Engineer: The target is small nuclear ribonucleoprotein G: MSKSGQPPDLKKYMDLKLMIKLNANRVVVGVLRGFDQFMNLVLDNTMEISGNERTEIGMVVIRGNSVAMIEALEPVAPRAQ

The starting nanobody, numbered sequentially, is: QVQLVESGGGLVQPGGSLRLSCAASGFTISDDILTWVRQAPGKGPEWIATILSGSTTVYADSTKGRFTISRDNAKNTLYLQMTSLKPEDTALYYCARNDENQEVSKFFDYRGPGTQVTVSS

The two are predicted to dock like this:
Amino acid sequence: MSKSGQPPDLKKYMDLKLMIKLNANRVVVGVLRGFDQFMNLVLDNTMEISGNERTEIGMVVIRGNSVAMIEALEPVAPRAQ
Amino acid sequence: QVQLVESGGGLVQPGGSLRLSCAASGFTISDDILTWVRQAPGKGPEWIATILSGSTTVYADSTKGRFTISRDNAKNTLYLQMTSLKPEDTALYYCARNDENQEVSKFFDYRGPGTQVTVSS
């Protein structure tokens, strides 16, 4: 039922804080501001997490081929019942 | 050889408008992710807007609704149309190409030297 095309339906993640795990074991947390058909992402207010260190890196572009996992850190809009 | 050269900056009164241009050579802008960044004296770089593949545009909150990023593929040129300019917009503005090989591109493989925008009454 939730088949929205490939890649996953990123529209539901717009303006939400996401945790992005990258292929090189890097983790960033940021707010999704845009994406394209290749799953390139624009994040704002982005923080890179390395062990106990948190580094503010601002706006970044995440290359779609580097994304290993996307997790919403805020509630995704629920369906109305 | 990849080059980006900005132009169109200058002195403008508050409330005014400017259109910045970024002429690209050595690559075709239609296929790349391109970004406008500004840097005011004594401050770090600030993202303004990004144009992604497929003409998707993304804006920083500070400039959303006032600035428009676009490209003209026939001229191989990126633009930033700025309106309702404020003194806080005073900065060196440069365009940049996001590095295709970096997982997280907060730095660019190429950027121009920038064009100065000064908003002052």

Analyst: All structures and binding effects here are computed by a model, not measured.

Engineer: What does V58→L do in the binder's CDR2?

Analyst: Computed binding is about the same. Leucine lies against target R33, G34 and V42 just as valine does, so its extra carbon seems to add little. The starting design remains the current lead.

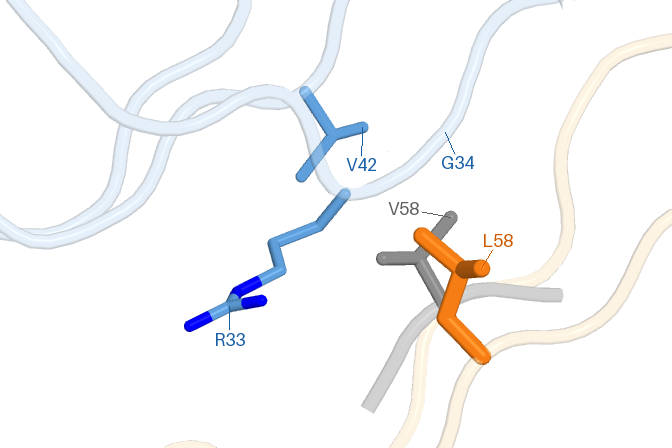
V58→L beside target R33, G34 and V42, with the old side chain gray, the new one orange and target residues blue. Each close-up shows one of several predicted models, with close polar atoms joined by dashes; the text follows the consensus of the predictions, so the two can differ.

Engineer: And L52→N, in the same loop?

Analyst: That is a predicted loss. Leucine rests on target F35, D36 and V42, while asparagine finds no lasting contact and the binder shifts. This patch probably needs a nonpolar partner.

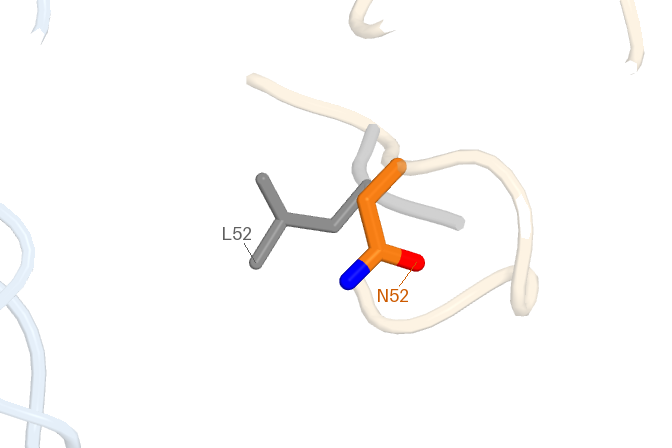
L52→N, with the old binder overlaid on the new pose.

Engineer: What about V58→Q?

Analyst: The candidate is expected to be a weaker binder. Glutamine keeps target G34 but lets go of R33 and V42, suggesting that a polar amide substitutes poorly for branched hydrocarbon here.

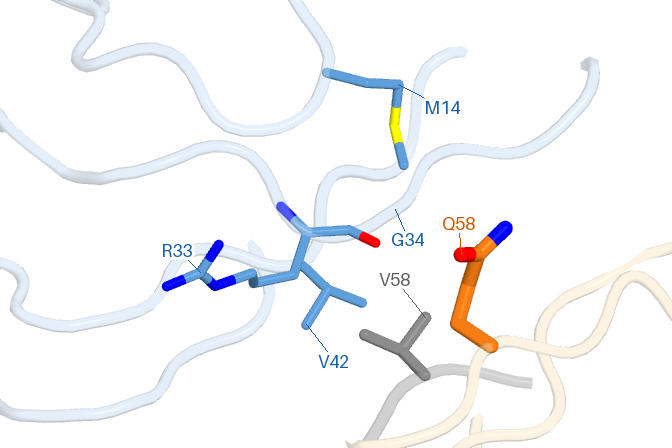
V58→Q with target M14, R33, G34 and V42.

Engineer: How does S105→Y fare in CDR3?

Analyst: It is level by the score. Both residues hydrogen-bond to target V61 backbone to backbone, a link that needs no particular side chain.

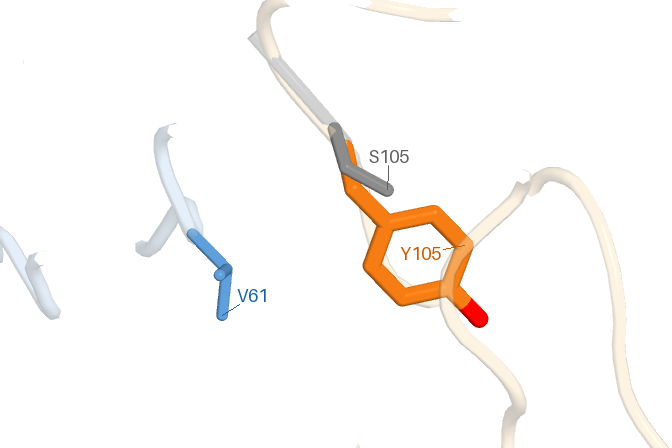
S105→Y beside target V61.

Engineer: What happens with L52→V?

Analyst: Computed binding goes down. Valine still meets target D36 but loses F35 and V42. Being nonpolar is apparently insufficient without leucine's reach.

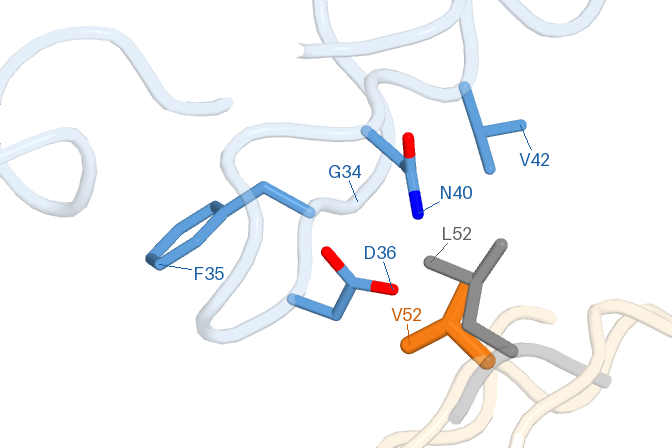
L52→V with target F35, D36 and V42.

Engineer: And V104→W in CDR3?

Analyst: No real change is predicted. Tryptophan keeps target V60 and exchanges L22 and R26 for E48, I57 and I62, perhaps an even trade.

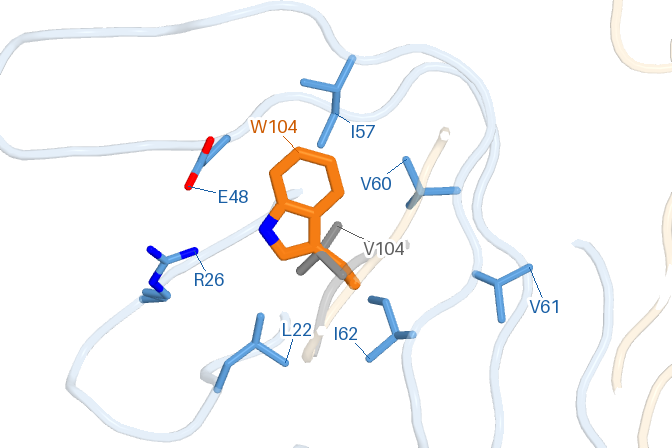
V104→W among target L22, R26, E48, I57, V60 and I62.

Engineer: What does S105→V give?

Analyst: Computed binding holds steady. The backbone bond to target V61 survives, and valine now touches target R63, while binder N98 loses its hydrogen bond to that arginine.

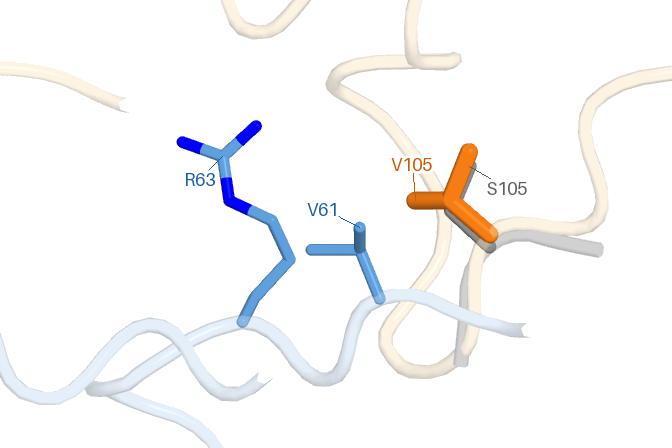
S105→V with target V61 and R63.

Engineer: How about N98→H, also in CDR3?

Analyst: It is a predicted gain and becomes the current lead. Like asparagine, histidine sits against target V61 and makes a backbone hydrogen bond to R63. Binder framework residue W47 picks up target R33, but the contacts at the mutated position don't explain the gain.

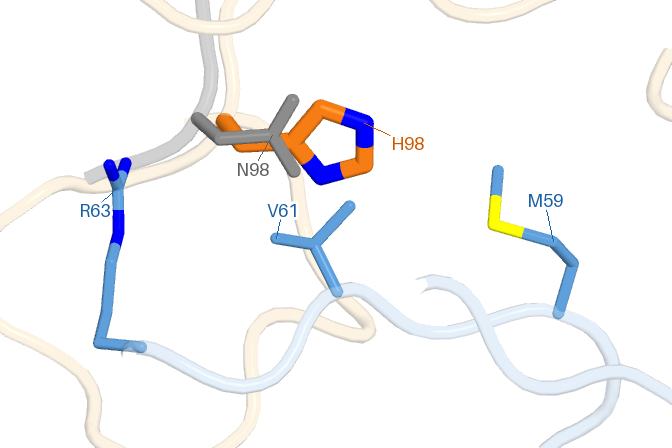
N98→H near target M59, V61 and R63.

Engineer: With H98 in place, what does S105→F do?

Analyst: This candidate is inferior by the score. Phenylalanine keeps the backbone bond to target V61 and leans on that residue, while binder H98 loses its bond to target R63. The same bond disappears harmlessly with S105→V, so the cause is uncertain.

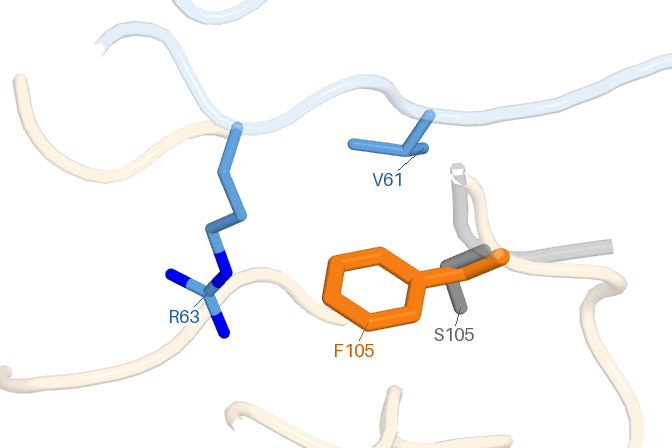
S105→F beside target V61 and R63.

Engineer: And H98→I?

Analyst: The prediction is roughly a tie, so histidine stays. Isoleucine retains target V61 without the bond to R63, which suggests that bond is dispensable.

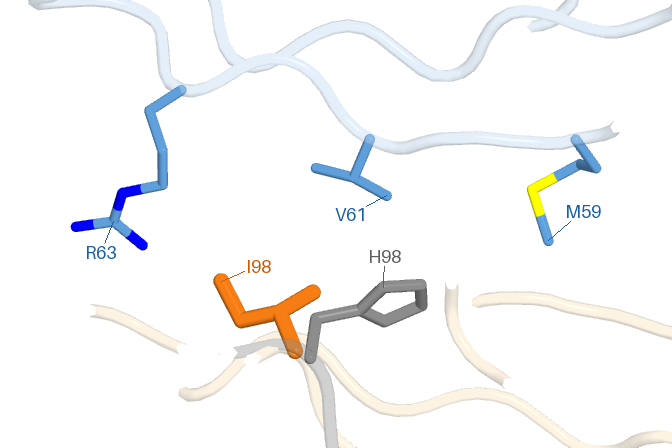
H98→I with target M59, V61 and R63.

Engineer: What comes of T50→Y in CDR2?

Analyst: Computed binding drops sharply. Threonine touches target V42, and tyrosine extends to M59 and V61 as well. However, binder W47 loses target R33 and V42, and binder I33 loses target R63. The ring may crowd its neighbors out of place.

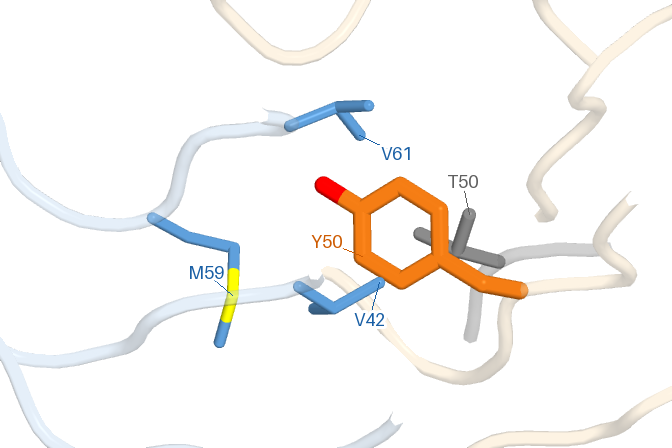
T50→Y against target V42, M59 and V61.

Engineer: What about E100→P in CDR3?

Analyst: This is expected to be a stronger binder, and the current lead now carries H98 and P100. Either residue only grazes target R63, while binder F107 gains target M59, a contact also seen in neutral candidates. Proline restricts the backbone and may steady the loop in a useful shape.

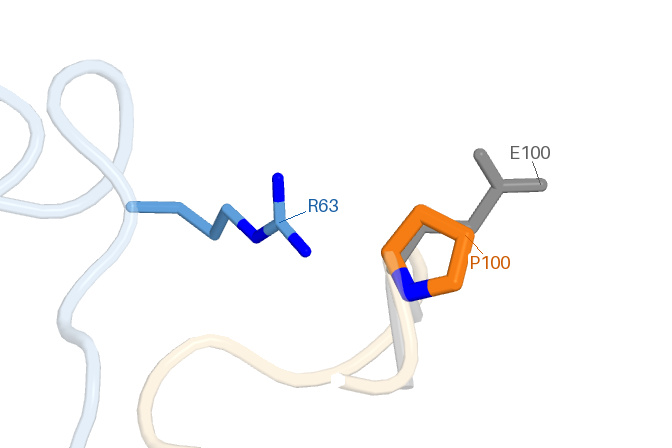
E100→P near target R63.

Engineer: And P100→Y at that position?

Analyst: That brings a large predicted loss. Tyrosine makes fuller contact with target R63 than proline does, so contacts alone don't account for it. Loop shape may matter more here than touching the arginine.

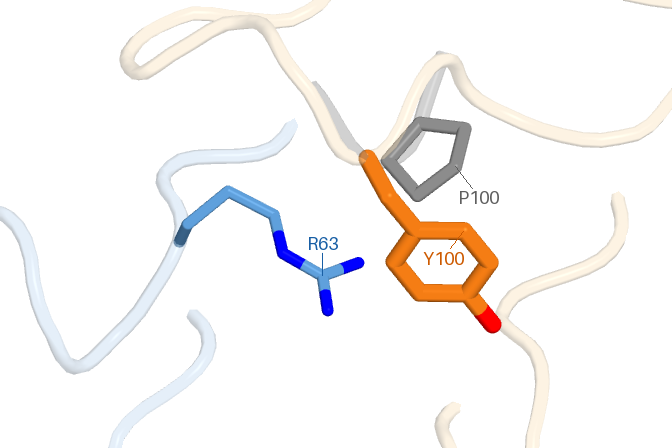
P100→Y beside target R63.

Engineer: How does S53→Y/E103→S/V104→F/S105→E do, across CDR2 and CDR3?

Analyst: It is inferior by the score. Binder Y53 adds packing against target D36 and N40, and binder F104 spreads onto target residues including L22, V28 and I62. The backbone bonds at binder 53, 103 and 105 persist, but S103 gives up glutamate's salt bridge to target R26, hydrogen bond to N23 and contacts with L22 and S66. No single mutation can be blamed.

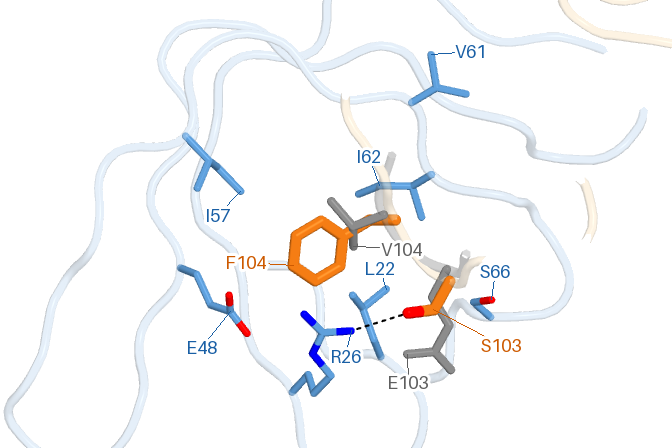
V104→F and E103→S with target L22, R26, E48, I57, I62 and S66.

Engineer: What does H98→Y do?

Analyst: The candidate is expected to be a much weaker binder. In the current lead, histidine touches target M59 and V61 and bonds to R63, whereas tyrosine keeps only V61. The larger ring probably fits poorly.

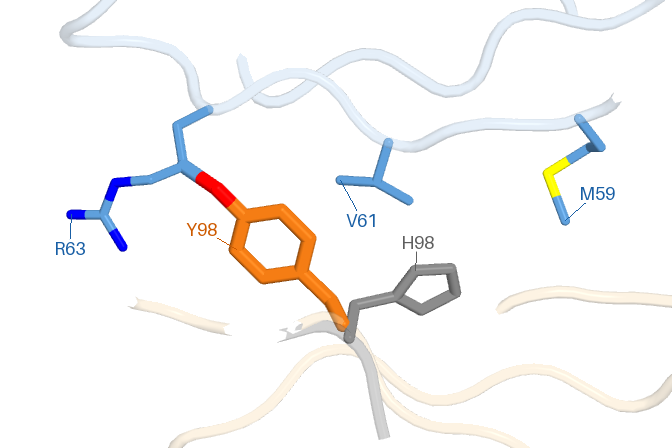
H98→Y near target M59, V61 and R63.

Engineer: And V58→P?

Analyst: Computed binding goes far down. Proline meets the same target R33, G34 and V42, so those contacts offer no explanation. Its constrained backbone and missing amide hydrogen may disturb this stretch of CDR2.

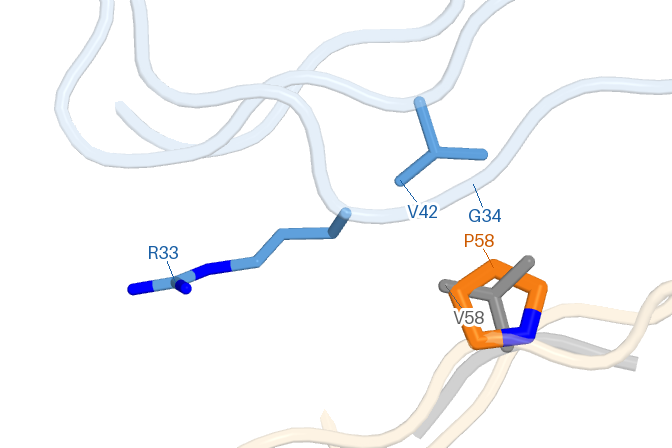
V58→P with target R33, G34 and V42.

Engineer: What about H98→W?

Analyst: It is far inferior by the score. Tryptophan lies against target V61 and R63 but loses M59 and the hydrogen bond, and binder W47 parts from target R33 and V42. As with tyrosine, excess bulk is a likely cause.

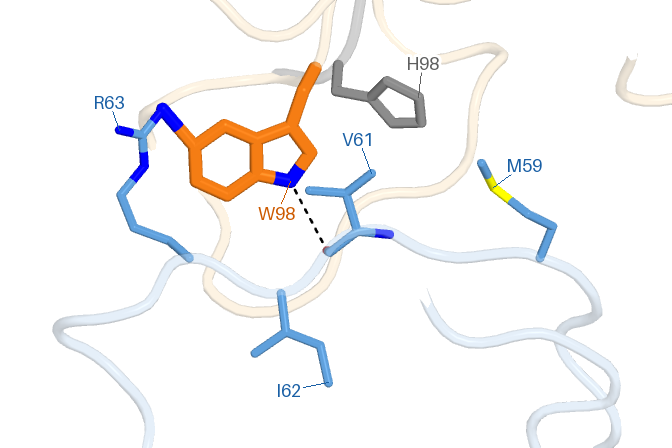
H98→W among target M59, V61, I62 and R63.

Engineer: How does L52→W fare?

Analyst: The predicted loss is large. Tryptophan keeps target D36 and V42 but trades F35 for N40 and V61. Binder T50 loses target V42, and binder V58 loses target R33, so the big ring appears to disrupt the surrounding fit.

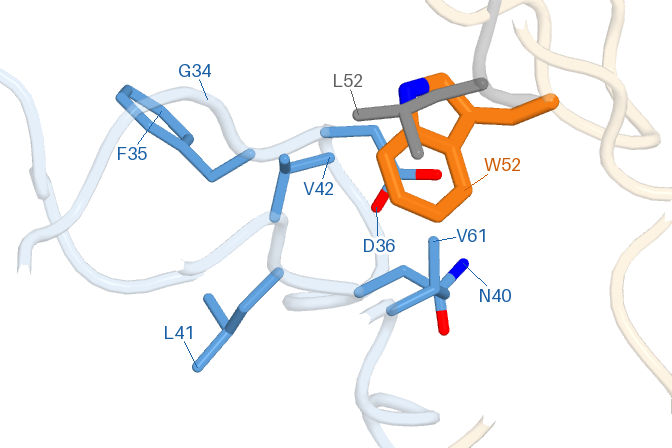
L52→W with target F35, D36, N40, V42 and V61.

Engineer: And S53→T/G54→E/E103→P/F108→D?

Analyst: Computed binding goes up, making this the current lead. In CDR2, T53 keeps serine's contacts with target D36 and F38 and adds a hydrogen bond to D36. Binder E54 bonds to target Q37 and touches F38, where glycine has no stable contact. In CDR3, P103 retains the backbone bond to target R63 and contact with S66, while losing L22, N23 and the R26 salt bridge. Neither residue at binder 108 holds on to the target. The mutations arrive together, so none earns the credit alone.

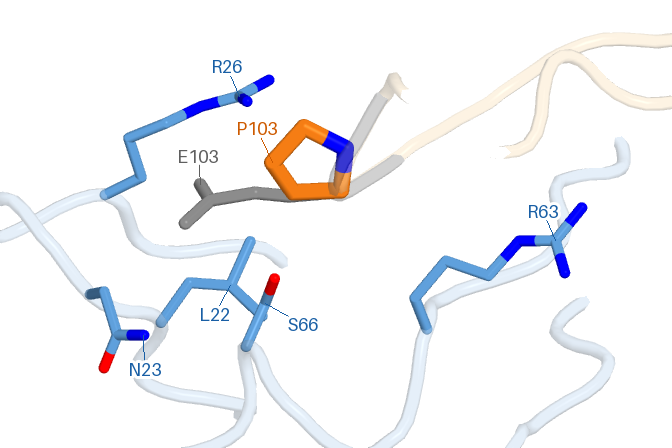
E103→P with target L22, N23, R26, R63 and S66.

Engineer: Which design comes out best overall?

Analyst: The one carrying S53→T/G54→E/N98→H/E100→P/E103→P/F108→D. It is expected to be a much stronger binder than the start, and its interface is predicted with confidence.

Its sequence is: QVQLVESGGGLVQPGGSLRLSCAASGFTISDDILTWVRQAPGKGPEWIATILTESTTVYADSTKGRFTISRDNAKNTLYLQMTSLKPEDTALYYCARHDPNQPVSKFDDYRGPGTQVTVSS

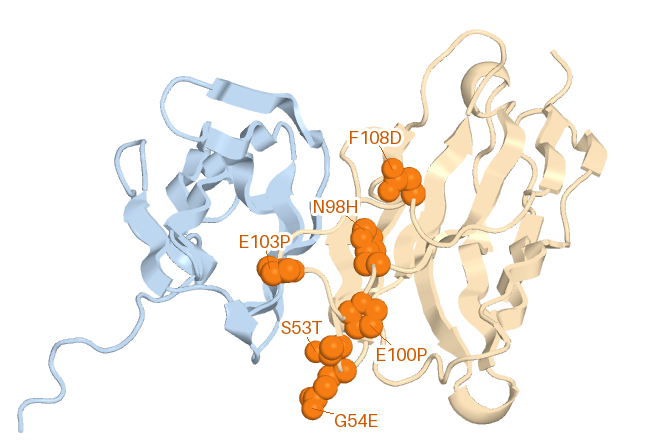
The final complex, with the target pale blue, the binder pale orange and side chains that differ from the start as orange spheres.

Engineer: So what does this target want from a binder?

Analyst: The predictions favor modestly sized side chains over the target strands around F35 and V42. On the binder, that means leucine at 52, valine or leucine at 58, and threonine over tyrosine at 50, with I33 and W47 packing alongside. Binder T53 and E54 offer hydrogen bonds to target D36 and Q37, though their support comes only from a combined change.

In CDR3, the predictions favor histidine or isoleucine at 98 against target V61, and proline at 100. Binder 103 and 105 pair through their backbones with target R63 and V61, and binder D32 forms a salt bridge with that arginine. Binder 104 accepts valine or tryptophan, while no replacement tried at 105 improves on serine.

They disfavor large aromatics at binder 50, 52, 98 and 100, a shorter or polar residue at 52, and glutamine or proline at 58. Here a side chain that touches more of the target often brings no predicted gain, especially when its neighbors lose their own contacts.